Interviewer: The target is the galactitol-specific IIB component of the PTS system from Lactobacillales.

Target sequence: MKTLMIVCGSGIATSTLAEGKIKSYLEDKGLASQVKMMKGNIAEQVNHVDDYDAFVSTTIVPENIRDHVISGVPLLTGVNQDKVFEQIVEKLDLK

Starting minibinder: SEELLRAAQALAEAADRAAERGSDDDRREFLHAYYAVKRMPGEEYRGLKRTADELFRIVFFPQ

Modelled complex:
């Protein structure tokens, strides 16, 4: 079981939207049972990036964690969404 | 484009605040960002306009 944390700026509105898109993709590929998805906000999770197997953000993150965070902004714009899904599958090593 | 990315981030931040706190000011800020997105011309904004409509439902019609 792999862990995926999805964060946004405050609250959970855009992380909920991103979660739904990621869940739909994983279900379509038969991978959803391998992933535990969790939601939060960046203030809560900024110091806990390494606690998860993958970390996705719909908001700007501090530079010091940026290399460890997958941008979820393509899920908001609808442009290059497949790159987000590919990064998640690769980072989680899903089979 | 830089404008598309900036608009997406502004919309997302306003939606997150409005959904969390729900104050009248937060909702007005979200609506401002929402209509700003809906007015943008061009095909590149089509996906963001759909996202704006989805966020509108989350902010005003939470389940």
């Amino acid at each position: 079981m792999k862990t995926l944390m999805i964060v946004c700026g405050s609250g959970i509105a855009t992380s909920t939207l991103a979660e739904g898109k990621i869940k739909s993709y994983l279900e379509d590929k038969g991978l959803a049972s391998q992933v535990k998805m969790m939601k939060g906000n960046i203030a809560e999770q900024v110091n806990h990036v390494d606690d998860y197997d993958a970390f996705v953000s719909t908001t700007i993150v501090p530079e010091n964690i940026r290399d460890h965070v997958i941008s979820g902004v393509p899920l908001l714009t609808g442009v290059n969404q497949d790159k987000v899904f590919e990064q998640i599958v690769e980072k989680l090593d899903l089979k | 484009s830089e404008e598309l990315l900036r608009a997406a981030q502004a919309l997302a931040e306003a939606a997150d605040r409005a959904a969390e706190r729900g104050s009248d000011d937060d909702r007005r800020e979200f609506l401002h960002a929402y209509y700003a997105v809906k007015r943008m011309p061009g095909e590149e904004y089509r996906g963001l306009k759909r996202t704006a409509d989805e966020l509108f439902r989350i902010v005003f019609f939470p389940q």

Designer: All structures and binding outcomes here are predictions, with no measurements behind them.

Interviewer: The first round is E13L, in the binder's first helix, where the glutamate only grazes target T59. What happens?

Designer: Predicted binding is about the same, so the starting design remains the current lead. Leucine finds no lasting contact, and the glutamate apparently has little to lose.

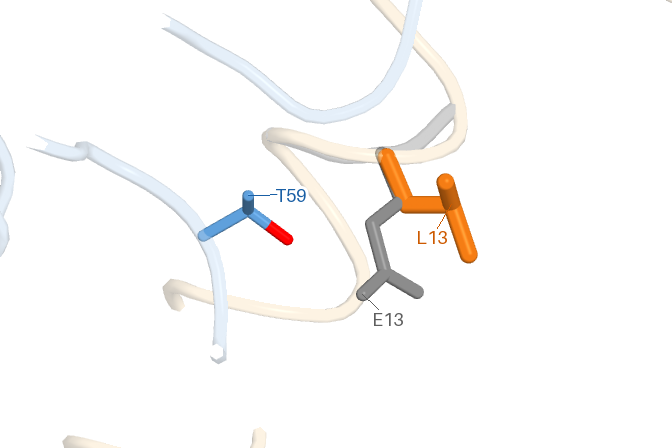
E13L beside target T59, with the old side chain gray, the new one orange and target residues blue. Throughout, dashed lines are the polar contacts of just the one model drawn; a bond that most other predictions lack is treated as absent in the text.

Interviewer: What about L5I, in the same helix? That leucine just brushes target V73.

Designer: This is a better predicted binder and becomes the current lead. Isoleucine touches V73 just as lightly. Binder R17 gains a backbone hydrogen bond to target S10, while binder E20 loses one to target G11. The contacts don't clearly explain the gain.

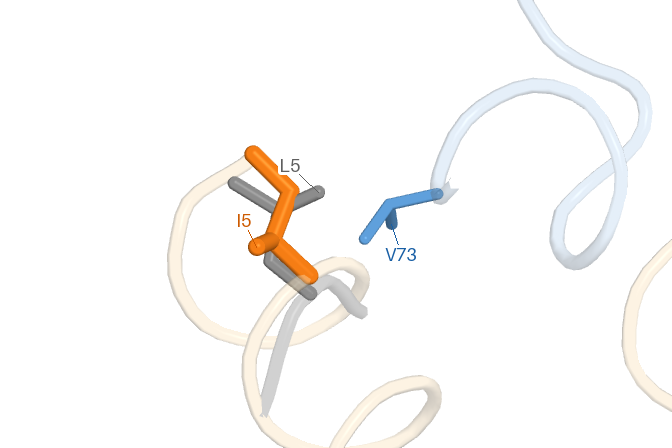
L5I beside target V73.

Interviewer: With I5 kept, how do A12Q and E13V fare? A12 rests against target T14, and E13 now hydrogen-bonds to target T59.

Designer: They make a poorer predicted binder. Q12 reaches target T14, T59 and L76 and hydrogen-bonds to T58, but V13 has no lasting partner, and binder Q9 leaves target I60. Glutamine may crowd the interface despite its added contacts, though either replacement could be responsible.

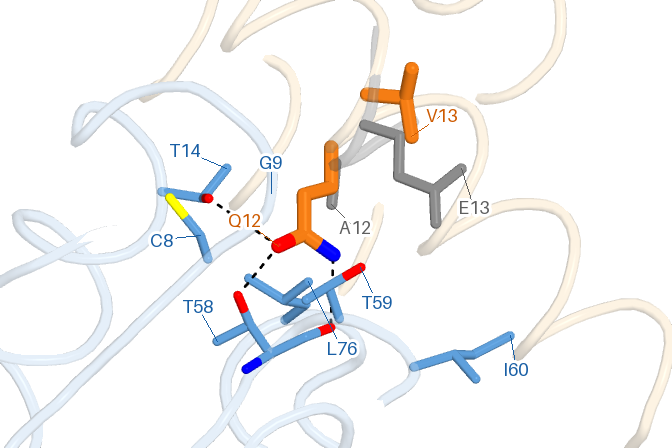
A12Q and E13V with target T14, T58, T59, I60 and L76.

Interviewer: Next come D16W and L55R. D16, in helix 1, touches target C8 and hydrogen-bonds to the backbone of G9, A13 and T14 and to T14's side chain. L55, in helix 3, lies against target T14 and L17.

Designer: The result is a far poorer predicted binder, with no reliable placement on the target. Tryptophan probably cannot fit the aspartate's polar niche, and arginine brings charge to a largely nonpolar patch. Their effects can't be separated here.

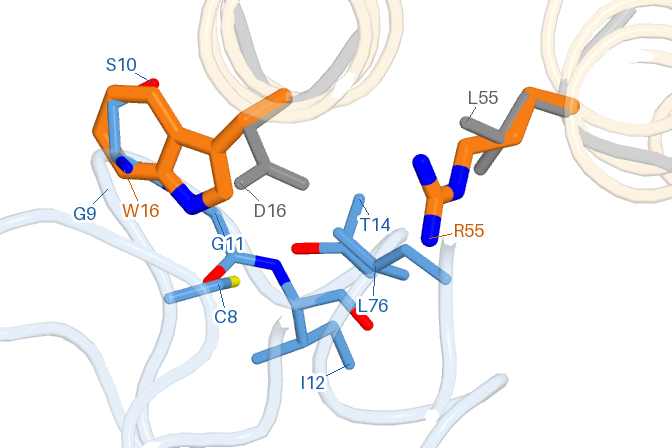
D16W and L55R laid onto the earlier design's pose, with target C8 through I12, T14 and L76.

Interviewer: And G47N with T51K, in helix 3? G47 skims target L76 and T77, while T51 sits against L76 and hydrogen-bonds to its backbone.

Designer: That pair gives a much poorer predicted binder, and no dependable complex emerges. A long, charged lysine may be unable to copy threonine's close backbone bond, though losing the glycine could also matter.

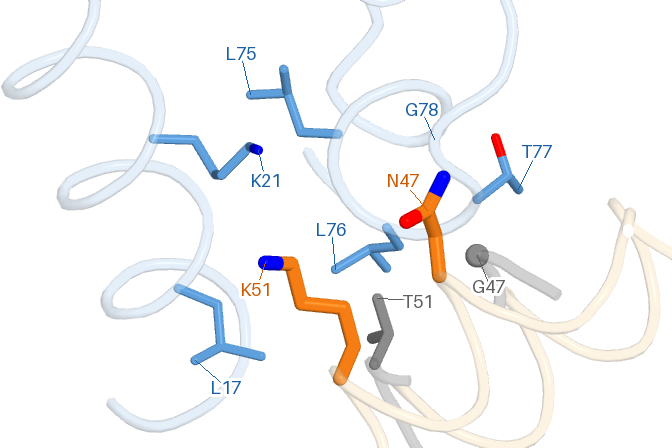
T51K and G47N with target L17, K21 and L75 through G78.

Interviewer: What of E13Y with D16L? E13 bonds to target T59, and D16 to target G9, A13 and T14.

Designer: It is a far poorer predicted binder, and it sits differently. Y13 meets target V73, and L16 meets target T14, T58 and L76. Leucine's side chain cannot accept hydrogen bonds, which plausibly releases the original anchor.

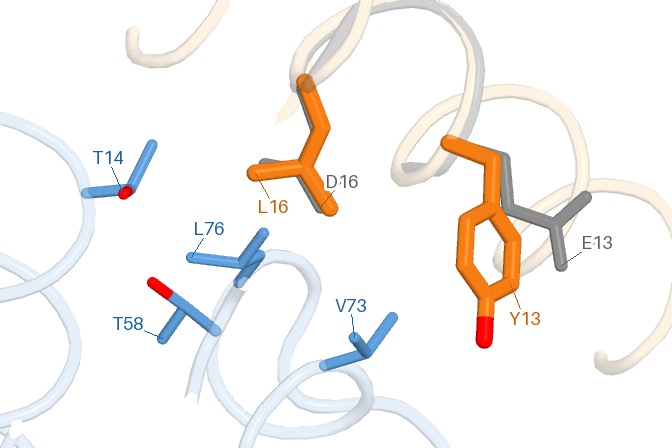
D16L and E13Y with target T14, T58, V73 and L76, the old binder laid onto the new pose.

Interviewer: Suppose A12Q comes with D16A. Both original residues touch target T14, with D16 also bonding to the nearby backbone.

Designer: A poorer predicted binder results. Q12 hydrogen-bonds to target T14 and T58, but A16 hardly reaches target G11 and A13. The glutamine's bonds apparently don't make up for the aspartate's.

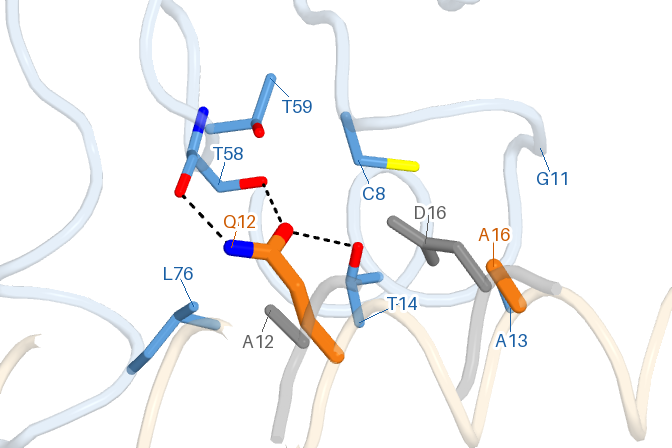
D16A and A12Q with target G11, A13, T14, T58 and L76.

Interviewer: How about Q9P and E20N, in helix 1? Q9 leans on target I60 and V73. E20 touches target S10 and G11, hydrogen-bonding to the serine.

Designer: This is a much poorer predicted binder. P9 keeps only target V73, while N20 touches target G11 and bonds to the S10 backbone. Proline may distort the helix from within, in addition to giving up I60, but it isn't tested alone.

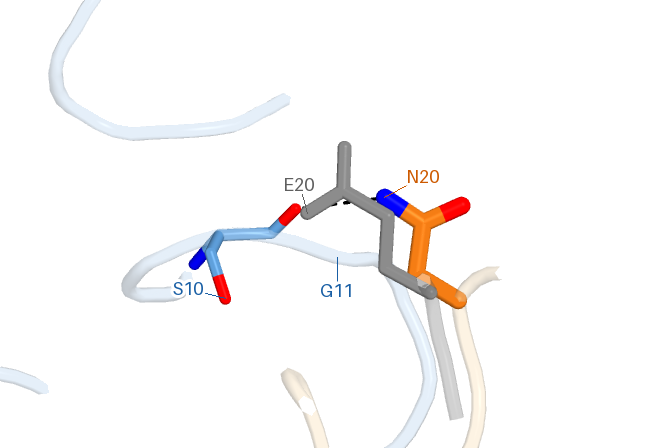
E20N beside target S10 and G11.

Interviewer: G47Y puts a large ring where glycine scarcely meets target L76 and T77. What follows?

Designer: An equally good predicted binder, roughly, so the current lead stays. Tyrosine contacts target L76 through G78 and hydrogen-bonds to K21 and Q81. However, binder L48 loses its backbone bond to target T77, so gains and losses may cancel.

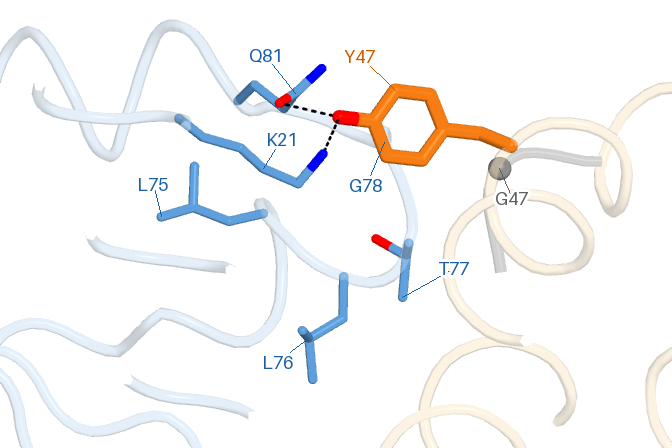
G47Y with target K21, L75 through G78 and Q81.

Interviewer: Now E20Q with E54W. E20 engages target S10 and G11, and E54, in helix 3, rests on target L17.

Designer: Predicted binding hardly changes, and neither is kept. W54 covers target T16 and L17, but binder L55 loses L17, and Q20 only brushes target G9 and S10. Packing seems to be redistributed with no net benefit.

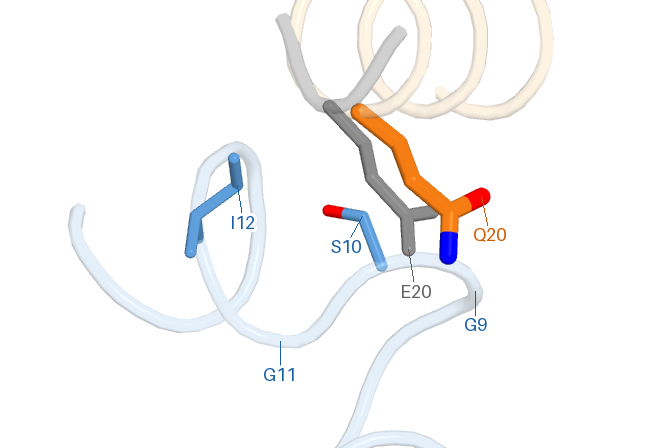
E20Q with target G9 through I12.

Interviewer: And E54R alone, reversing the charge next to target L17?

Designer: It is a comparable predicted binder and isn't adopted. Arginine still lies against L17, with some contacts shifting elsewhere. That suggests the side chain's nonpolar stem matters more here than its charge.

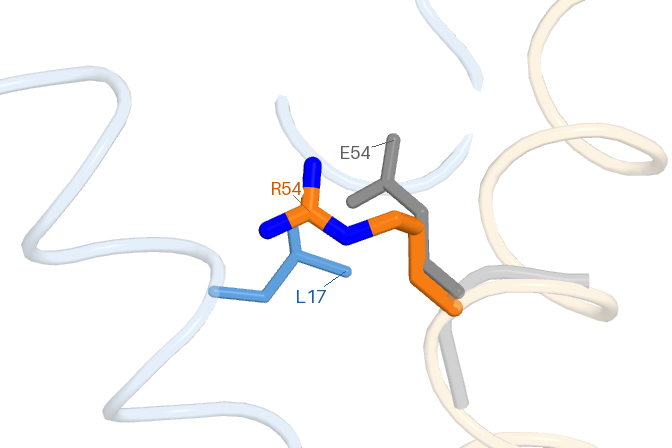
E54R beside target L17.

Interviewer: D16M also comes alone, replacing the aspartate that contacts target C8, G9, A13 and T14.

Designer: That single replacement yields a far poorer predicted binder, with no trustworthy bound arrangement. It isolates position 16. Backbone NH groups where a loop enters a helix suit a carboxylate, and methionine presumably cannot satisfy them.

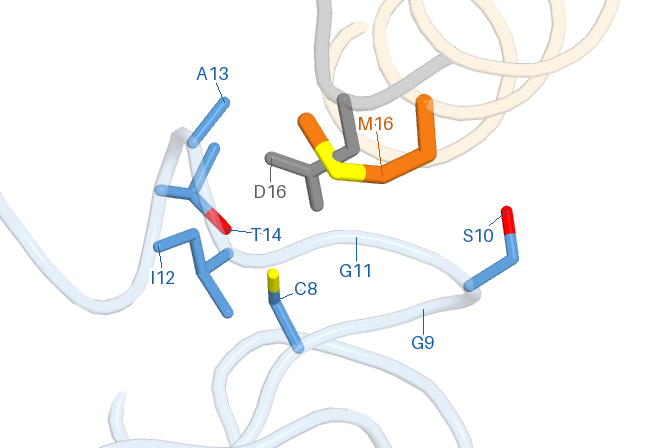
D16M with target C8 through T14.

Interviewer: What about L55R with I58S, in helix 3? L55 contacts target T14 and L17, and I58 lightly touches target A13.

Designer: The design is a much poorer predicted binder and can't be placed with confidence, even with D16 intact. This face of helix 3 probably needs to stay nonpolar, though each replacement's share is unknown.

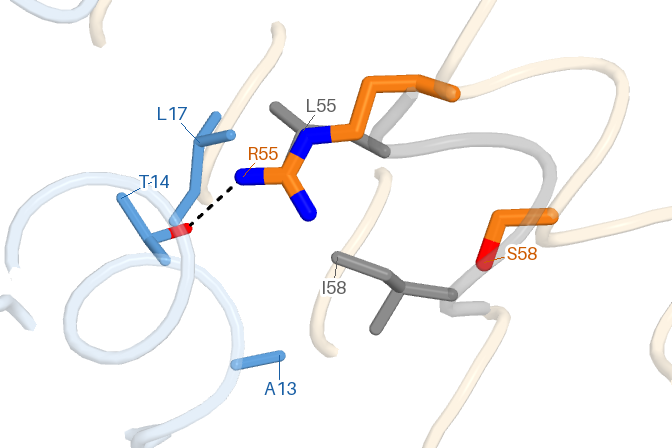
L55R and I58S with target A13, T14 and L17.

Interviewer: D16N and E20Q turn acids into amides. D16 bonds to target G9, A13 and T14, and E20 to target S10.

Designer: Together they give a poorer predicted binder. Q20 still bonds to target S10, and N16 holds target A13 and T14 but loses G9. Asparagine has aspartate's shape without its charge, so it is likely only a partial substitute.

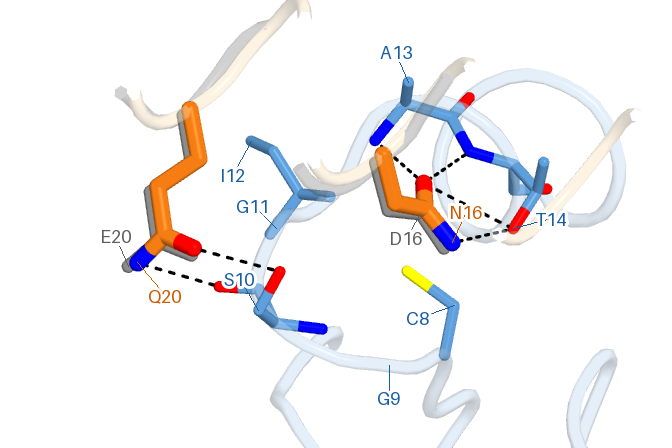
D16N and E20Q with target C8 through T14.

Interviewer: Then A8L with I58T? A8, in helix 1, grazes target V73, L76 and T77, as I58 does target A13.

Designer: They produce a far poorer predicted binder. L8 fills in against those target residues, but binder T58 has no lasting contact, and binder D16 loses target C8 and G9. The extra bulk may lever the anchor away, or the more polar residue at 58 may hurt.

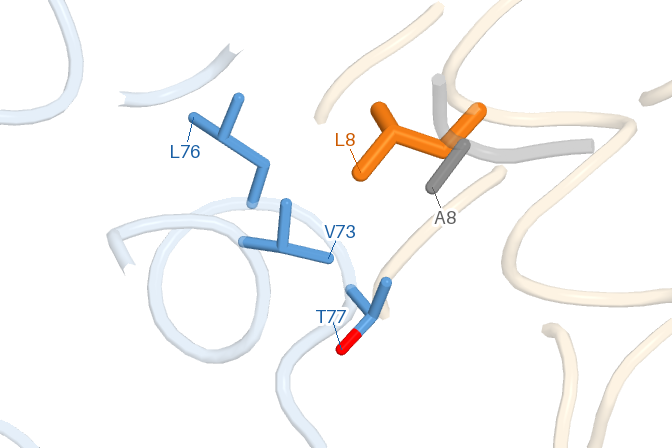
A8L with target V73, L76 and T77.

Interviewer: How do R17S and L55V do? R17, in helix 1, has a backbone hydrogen bond to target S10, and L55 sits against target T14 and L17.

Designer: The predicted binder is about as good, so the current lead holds. S17 loses its contact, V55 only skims its partners, and binder T51 picks up target L17. A smaller side chain at 55 seems tolerable if it stays nonpolar.

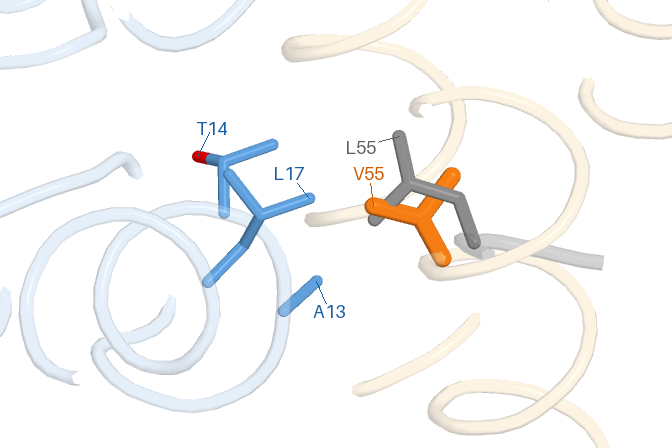
L55V with target A13, T14 and L17.

Interviewer: What about Q9L and A12G? Q9 contacts target I60 and V73, and A12 contacts target T14.

Designer: This is a far better predicted binder and takes over as the current lead. L9 settles against target T59 and I60, while G12 hardly touches target T14. Leucine plausibly suits that nonpolar surface, and glycine may give the helix room to seat, but neither can be credited alone.

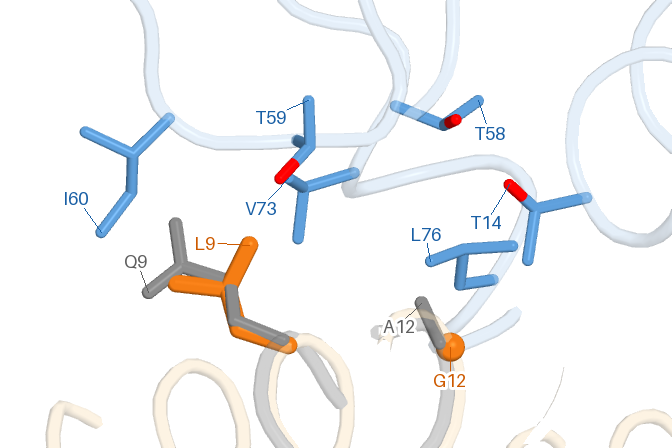
Q9L and A12G with target T14, T58, T59, I60, V73 and L76.

Interviewer: On that design come E3P, near the start of helix 1, and R27Y, in helix 2. Neither old residue has a lasting target contact.

Designer: The pair makes a better predicted binder, and both are kept. Neither new residue holds the target, although binder D16 and E20 now rest against target S10. Helices tolerate proline best in their first turn, but the contacts leave the gain largely unexplained.

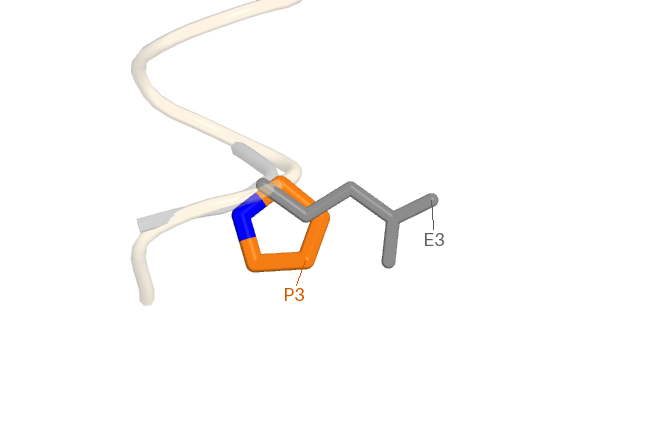
E3P, with no target residue close enough to be drawn.

Interviewer: Which design comes out best overall?

Designer: The one carrying E3P, L5I, Q9L, A12G and R27Y. It is a far better predicted binder than the start, with a confidently modelled interface.

Final sequence: SEPLIRAALALGEAADRAAERGSDDDYREFLHAYYAVKRMPGEEYRGLKRTADELFRIVFFPQ

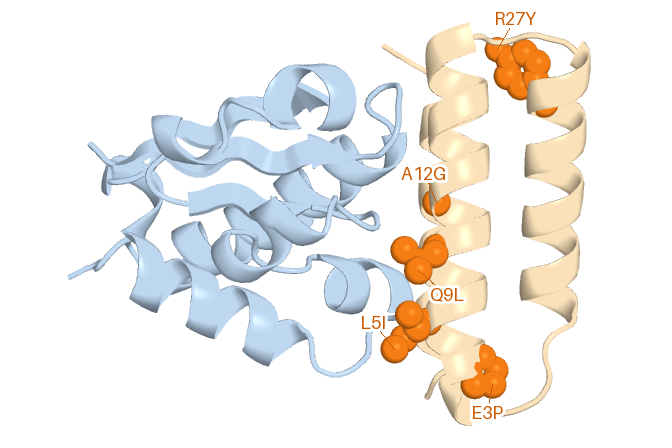
The final complex, with the target pale blue, the binder pale orange and side chains that differ from the start as orange spheres.

Interviewer: So what does this target want from a binder?

Designer: Above all, the predictions favor aspartate at binder position 16, hydrogen-bonding to the backbone of target G9, A13 and T14. Nearby they favor leucine at 9, against target T59 and I60, paired with glycine at 12. Binder E13 and E20 add bonds to target T59 and S10 but appear more replaceable.

On helix 3, they favor nonpolar side chains at 55 and 58, facing the target helix from A13 to L17, while 54 accepts either charge. They also favor keeping binder T51 and L48, which bond to the backbone of target L76 and T77 respectively, with binder L4 resting on T77 too.

The clearest thing to avoid is replacing binder D16. With less certainty, since these replacements come in pairs, the predictions disfavor bulk at binder positions 8 and 12, proline at 9, positive charge at 51 or 55, and small polar residues at 58. Added contacts do not reliably improve predicted binding when existing ones are lost along the way.